A leucine on an exposed loop is the most distinctive residue of this site on thioredoxin-dependent peroxiredoxin from Actinomycetes. The site consists mostly of loops, where glycines and prolines leave backbone within reach, and one loop carries a prominent arginine.

The target sequence: MSIPAVGDIAPDFSLPGIRIVDGVVERRSFCLSAQHGSPVVLAFYPGDETSVCTAQLCEYQSELAGFETLGATVWGISKQGLDSHERFARKEGLSFPLLADEHGLAVKRYGVGLPGLGLRRSVFVVDASGILRWKHVAVVGARFQSASVLQEALAGVLA

The starting design, an 89-residue minibinder: NKERERRIRYVREILKGIFRIRKEELERGEDRSKVLDDLRDNLIGVVEHAGVEEGIDPKFDKSVVDILFSMSDDELEIILDIMYDYFNQ

A model of the two together, with the target as the first chain:
């Protein structure tokens, strides 16, 4: 599968996910096409609890009110299962959904697989109509896209 | 096993490519500080990804990542030179 281009319909998927809000744990399926009417930021990250992934997702958490003001939700996606995601979310106070792509379905559909190294850190901004409007796909590295860059991309979509 | 051996070969090829690209950038006169910062970034990424794939405790990942963040340009260039020579032996 190739990486979708800006302007494409974002490849759909449905994955198990977990969200913890005010101590209440929700485990359910998260389907991208079911988010019609709201923008979604898809954040593919290499793995739970690593130092770079922690820094990335904690930054998004600290700026979560900004995403919510823009009407958007953030989904973190990695190959670990829900037990790992729950530990990570509890440890770091993450309250947005973490999705378990244990079989590489979403990774394959988005073309972000990285042989030998799992997946490429990547972010996709999907508008309320399901159209990909912005993306960044890393090769290999510790740099991640800041919350402000993502929120600027979302604001551009909404204008 | 075969799957792990394949993974090791992929990681080796990625590292070889990184060191070749960064060495070539220095040789053609690219900004040294920028090239070595890009090398640092690549190496941190490789450590993080490989640790996840091998199931290594994230605590050990953090230690290596902290070391890489703290390395000077001179230390990074020494590593680059050694590893470039190793992969071209």
């Amino acid at each position: 599968m190739s990486i979708p281009a800006v302007g494409d319909i974002a490849p759909d998927f449905s994955l198990p996910g977990i969200r913890i809000v005010d101590g209440v744990v929700e485990r359910r399926s998260f389907c991208l096409s079911a988010q019609h009417g709201s923008p979604v930021v898809l954040a593919f990250y290499p793995g739970d609890e690593t130092s770079v992934c922690t820094a990335q997702l904690c930054e998004y958490q600290s700026e979560l009110a900004g995403f919510e003001t823009l009407g958007a939700t953030v989904w973190g996606i990695s190959k670990q299962g829900l037990d790992s995601h729950e530990r990570f979310a509890r440890k770091e106070g993450l309250s947005f959904p973490l999705l378990a792509d244990e079989h590489g379905l979403a990774v394959k559909r988005y073309g972000v697989g990285l042989p030998g190294l799992g997946l490429r850190r990547s972010v996709f901004v999907v508008d309320a109509s399901g159209i990909l409007r912005w993306k960044h796909v890393a090769v290999v590295g510790a740099r991640f896209q800041s919350a402000s860059v993502l929120q600027e991309a979302l604001a551009g979509v909404l204008a | 096993n075969k799957e792990r051996e394949r993974r090791i070969r992929y990681v080796r090829e990625i590292l070889k490519g990184i060191f070749r690209i960064r060495k070539e950038e220095l040789e053609r006169g690219e900004d040294r500080s920028k090239v070595l910062d890009d090398l640092r970034d690549n190496l941190i990424g490789v450590v993080e990804h490989a640790g996840v794939e091998e199931g290594i405790d994230p605590k050990f990942d953090k230690s290596v990542v902290d070391i890489l963040f703290s390395m000077s340009d001179d230390e990074l260039e020494i590593i680059l030179d050694i590893m470039y020579d190793y992969f071209n032996q």

All structures and outcomes here are computed predictions, and none was measured in a laboratory.

At the start, the binder's first helix lay against the target's P115, G116 and that leucine, L117. Its second helix ran from target R143 past V140 to P46 and T50, and its third touched target E49. Each step was made on the best design so far and compared with it.

Swapping E48R into the binder's second helix ranked far lower. The glutamate had formed a salt bridge with target R121 and hydrogen bonds to T50 and the backbone of target V52 and C53. With arginine, the binder could not be placed reliably. A long, positive side chain probably fitted poorly so close to R121.

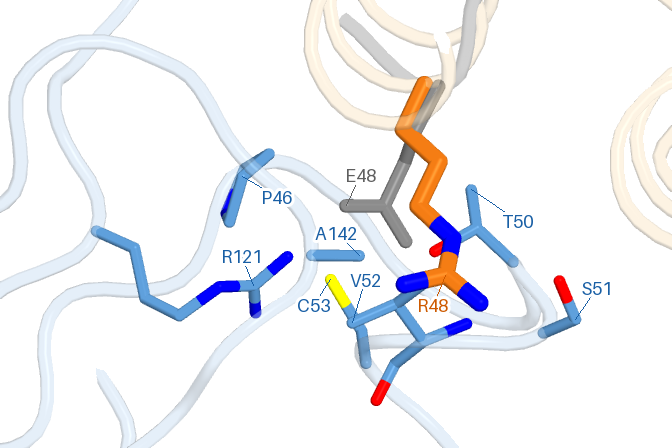
Binder swap E48R is overlaid on the earlier pose near target T50, C53 and R121, with the old side chain gray, the new one orange and target residues blue. In every panel, a dashed line is a polar contact in that particular model; a bond that most other predictions lack is treated as absent in the text.

G45D, in the same helix, was computed to be strongly unfavorable. The glycine had only grazed target V140, G141 and A142, whereas aspartate pressed against them and hydrogen-bonded to the G141 backbone. Binder D41 lost its salt bridge to target R143, and binder I14 and V46 lost hydrophobic contacts. The helix may need glycine here to sit close to the loop.

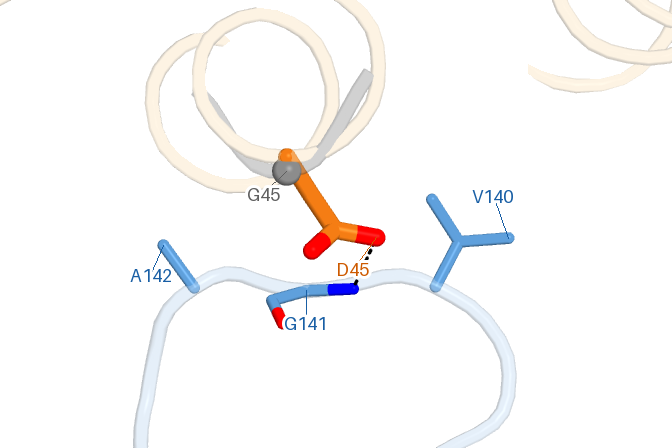
Binder swap G45D is shown beside target V140, G141 and A142.

With I44P, predicted binding was much weaker. The isoleucine had rested on target A142, and the proline variant had no dependable pose. Proline lacks the amide hydrogen that a helix uses for bonding, so it plausibly distorted the binder's second helix.

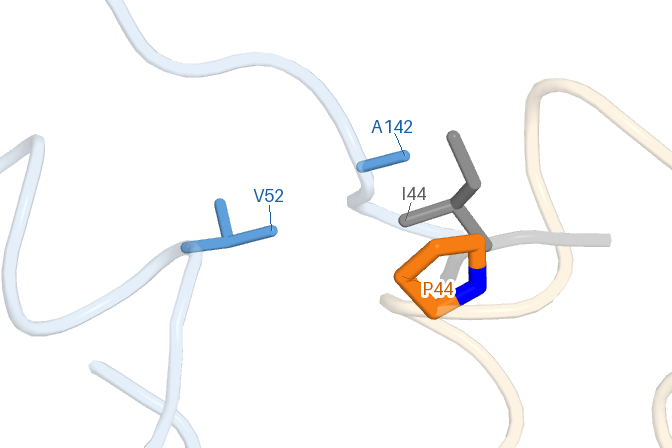
Binder swap I44P is shown with target V52 and A142.

K62R, in the third helix, left the ranking about level and was not kept. Lysine had scarcely reached target S51. Arginine lay against it and hydrogen-bonded to target T54 and the E49 backbone, but also approached the positive K91. That repulsion may have offset the new bonds.

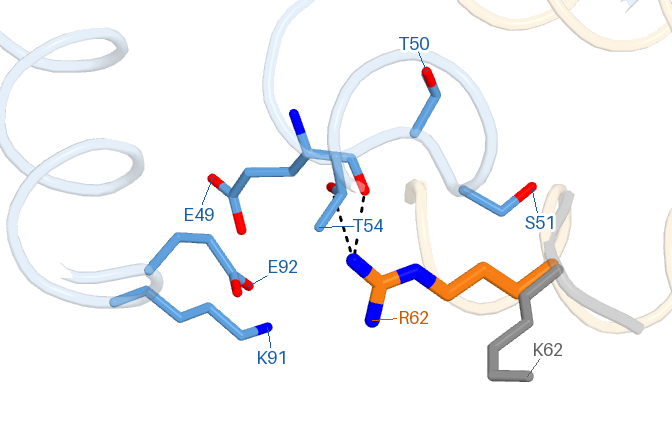
Binder swap K62R is shown among target E49, S51, T54 and K91.

The next step paired R7Y with P58Q and ranked lower. In the first helix, tyrosine kept the arginine's contact with target G116 and added L117. In the third, glutamine still touched target E49 and added hydrogen bonds to it and K91. Binder E48 lost its bond to the target V52 backbone, but the contacts did not clearly explain the drop or point to either swap.

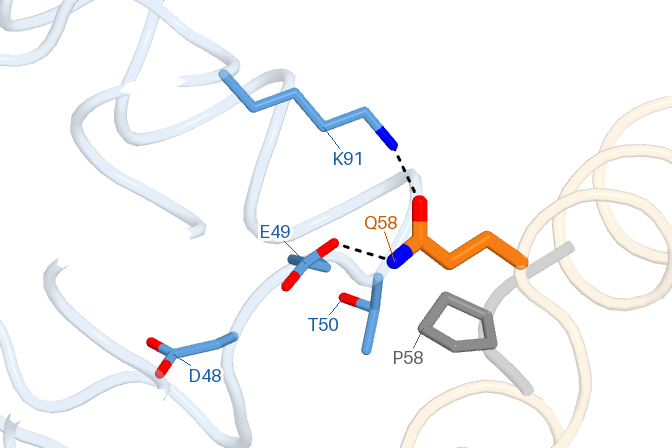
Binder swap P58Q is shown near target E49 and K91.

E53K weakened predicted binding. This second-helix glutamate had lain against target L117 and G118, and lysine kept only L117. The salt bridge between binder D41 and target R143 also disappeared. Target K79 lies in this area, so a negative side chain may suit it better than a positive one.

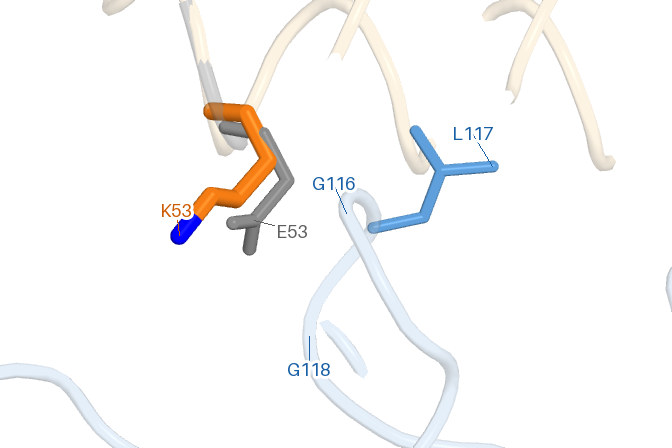
Binder swap E53K is shown beside target G116, L117 and G118.

Y10E and E48T together ranked higher, and both were carried forward. In the first helix, glutamate preserved the tyrosine's contacts with target P115 and G116 and added a hydrogen bond to the G116 backbone. Threonine at 48 simply rested on target T50, giving up the old hydrogen bonds and the R121 salt bridge. Binder H49 also gained a bond to the target L117 backbone. Burying a charge at 48 may have cost more than its bonds repaid, although neither swap was tested alone.

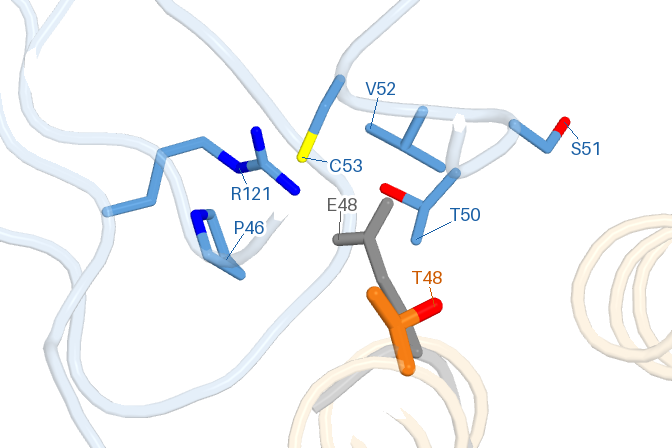
Binder swap E48T is shown with target T50, V52, C53 and R121.

On that new background, E10R with D41G made little difference to predicted binding, and neither was kept. Arginine lost the bond to target G116 and only brushed P115. Glycine gave up the aspartate's contacts with target G141 and R143 but retained the backbone-to-backbone hydrogen bond with A142. Binder R7 picked up a bond to the G116 backbone, which may have compensated. Neither acidic side chain appeared indispensable.

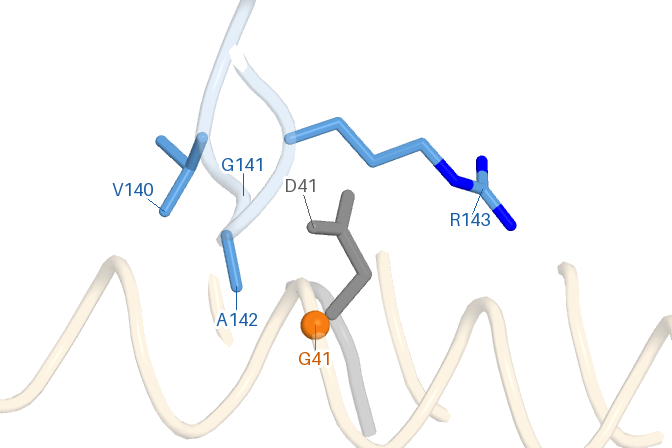
Binder swap D41G is shown against target G141, A142 and R143.

Combining E10L with K62L was computed to be unfavorable. Leucine at 10 left target P115 and G116 for L117, while leucine at 62 settled against target S51. Binder V11 lost contact with G116, and binder I14 with L117. Those losses had also occurred in the previous, neutral step, so the contacts left the cause unclear.

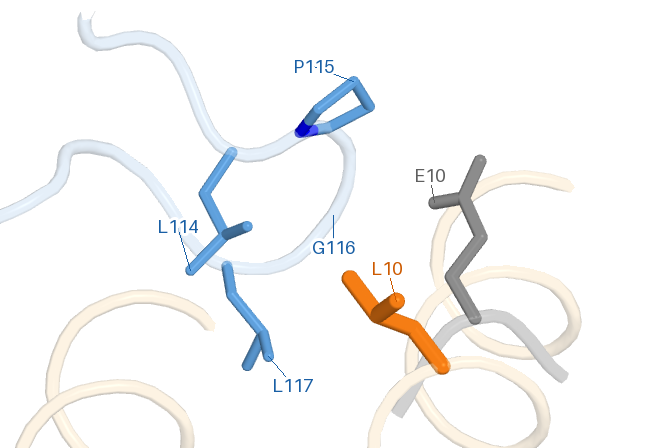
Binder swap E10L is shown near target P115, G116 and L117.

I44M ranked lower. Methionine touched target A142 just as isoleucine had, while at target S51 a contact from binder V65 gave way to a hydrogen bond from binder D61. The compact, branched isoleucine may fit this spot better than a longer, flexible chain.

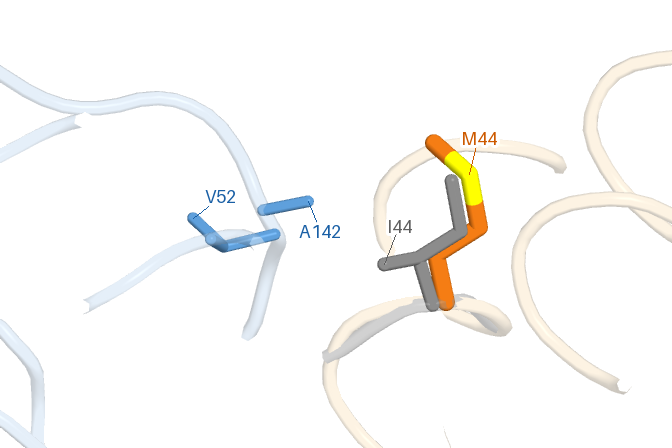
Binder swap I44M is shown with target V52 and A142.

T48S ranked about the same, so threonine stayed. Serine, which lacks threonine's methyl group, made only glancing contact with target T50. That packing therefore seemed to contribute little, consistent with a position that mainly needs a small residue.

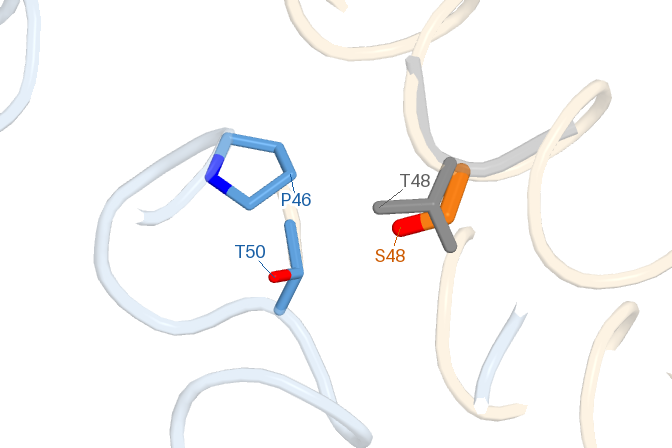
Binder swap T48S is shown beside target P46 and T50.

When E10R was paired with V52L, predicted binding was weaker. Arginine traded target P115 and G116 for L117. Leucine, in the binder's second helix, kept the valine's contacts with target P46 and G47 and extended to T50. Since E10R had been tolerated alongside D41G, crowding by leucine was a plausible cause, though this step did not isolate it.

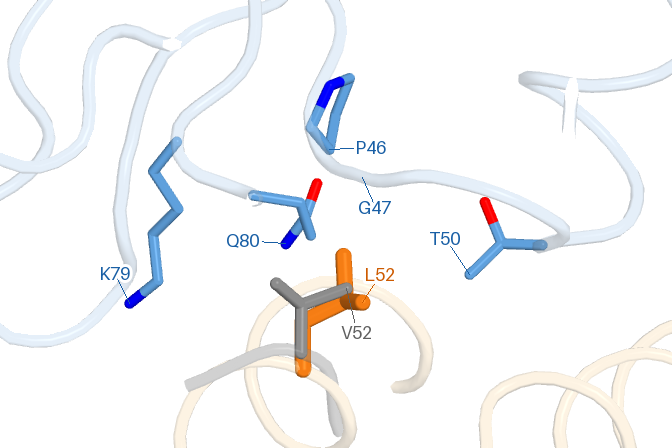
Binder swap V52L is shown among target P46, G47 and T50.

The single swap D41F was computed to be unfavorable. Phenylalanine kept the backbone-to-backbone bond with target A142 and leaned on A142 and R143, but lost the aspartate's other hydrogen bonds and its salt bridge. Binder H49 also lost its bond to target L117. Glycine had removed the same charge without a net penalty in its pairing, so the ring's bulk was the likelier problem.

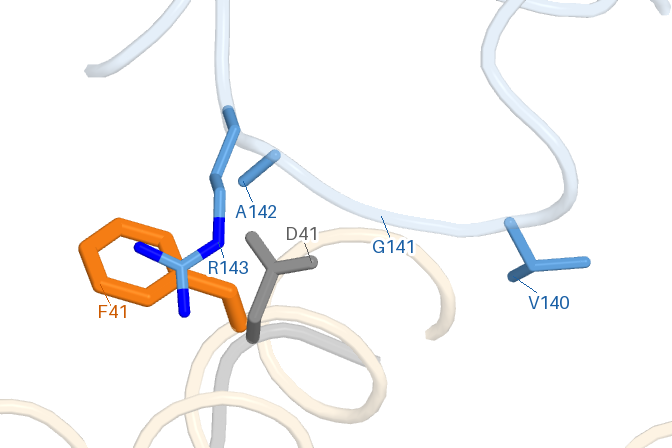
Binder swap D41F is shown against target A142 and R143.

I14V together with D37M ranked far lower. In the first helix, the shorter valine held on to target L117 but no longer reached L114. In the second, methionine hardly met target R143, where aspartate had formed a salt bridge. Lost hydrophobic packing, lost charge pairing or both could have been responsible.

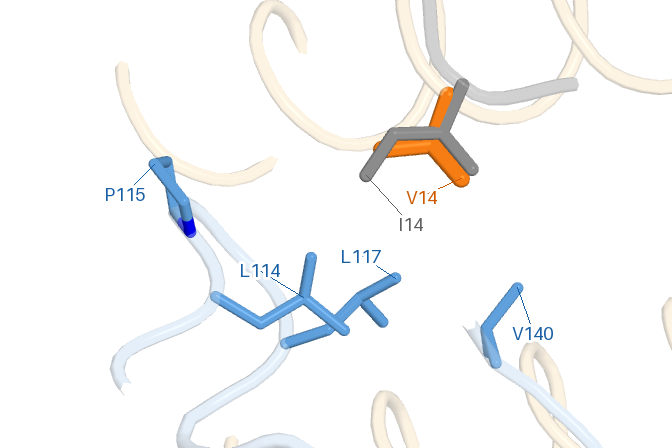
Binder swap I14V is shown with target L114, L117 and V140.

A step combining I44V and V52P gave much weaker predicted binding. Valine at 44 still touched target A142, but position 52 moved from target P46 and G47 to E49. Binder T48 came away from target T50, and binder E53 from target L117 and G118. The shift suggested that proline had disturbed the helix, though the smaller residue at 44 may have contributed.

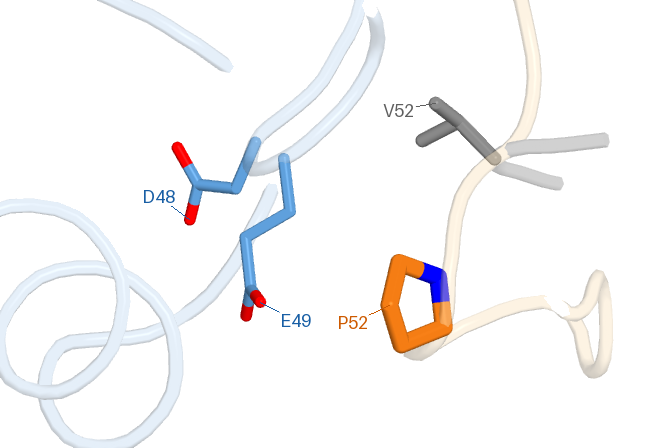
Binder swap V52P is shown near target D48 and E49, with the old binder overlaid on the new pose.

H49N, in the second helix, was computed to be favorable and joined the best design so far. Like histidine, asparagine nestled against target P46 and L117 and hydrogen-bonded to the backbone of L117 and L119. Its own contacts thus did not explain the gain, but binder V46 now reached target L117. The smaller amide may have supplied the same bonds while allowing a closer fit.

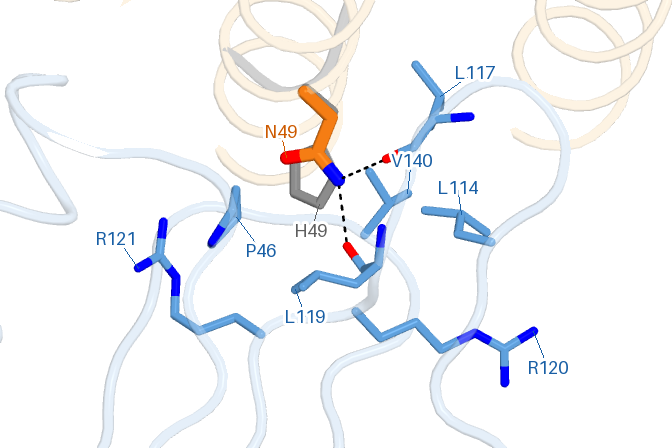
Binder swap H49N is shown among target P46, L117 and L119.

V46I left predicted binding essentially unchanged and was not kept. Both side chains lay against target L117 and V140, so the extra carbon apparently found nothing useful to fill.

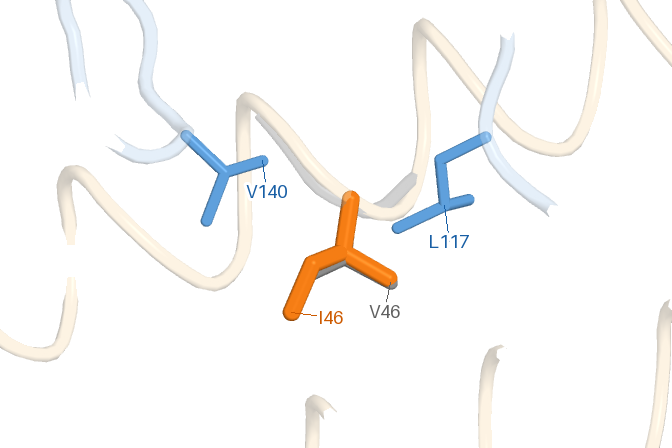
Binder swap V46I is shown with target L117 and V140.

The best design overall carried Y10E, E48T and H49N. It ranked far higher than the start, and its interface was predicted with confidence.

Its sequence: NKERERRIREVREILKGIFRIRKEELERGEDRSKVLDDLRDNLIGVVTNAGVEEGIDPKFDKSVVDILFSMSDDELEIILDIMYDYFNQ

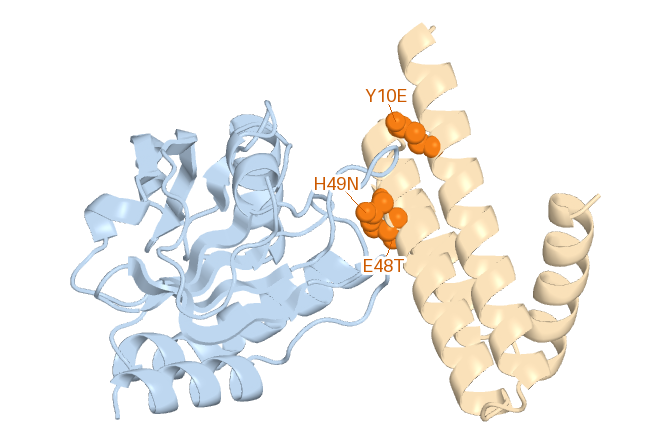
The whole final complex is shown with the target pale blue, the binder pale orange and the side chains changed by Y10E, E48T and H49N as orange spheres.

The predictions favored a binder that surrounded target L117 with aliphatic side chains, here binder V11, I14 and V46, and offered polar groups to that loop's backbone. Asparagine at binder 49 was the only gain traced to a single swap. Glutamate at 10 and threonine at 48 helped as a pair, and serine served about as well at 48. In the best design, binder D37 and D38 paired with target R143 and binder E53 with target K79, which argued for keeping those positions acidic, although D38 was never varied.

Along the binder's second helix, the predictions favored a close fit from modest side chains: aspartate or possibly glycine at 41, isoleucine at 44, glycine at 45 and probably valine at 52. They disfavored proline in that helix, positive charge at 48 or 53, an aromatic ring at 41, methionine at 44 and aspartate at 45. Larger side chains often added contacts without strengthening predicted binding.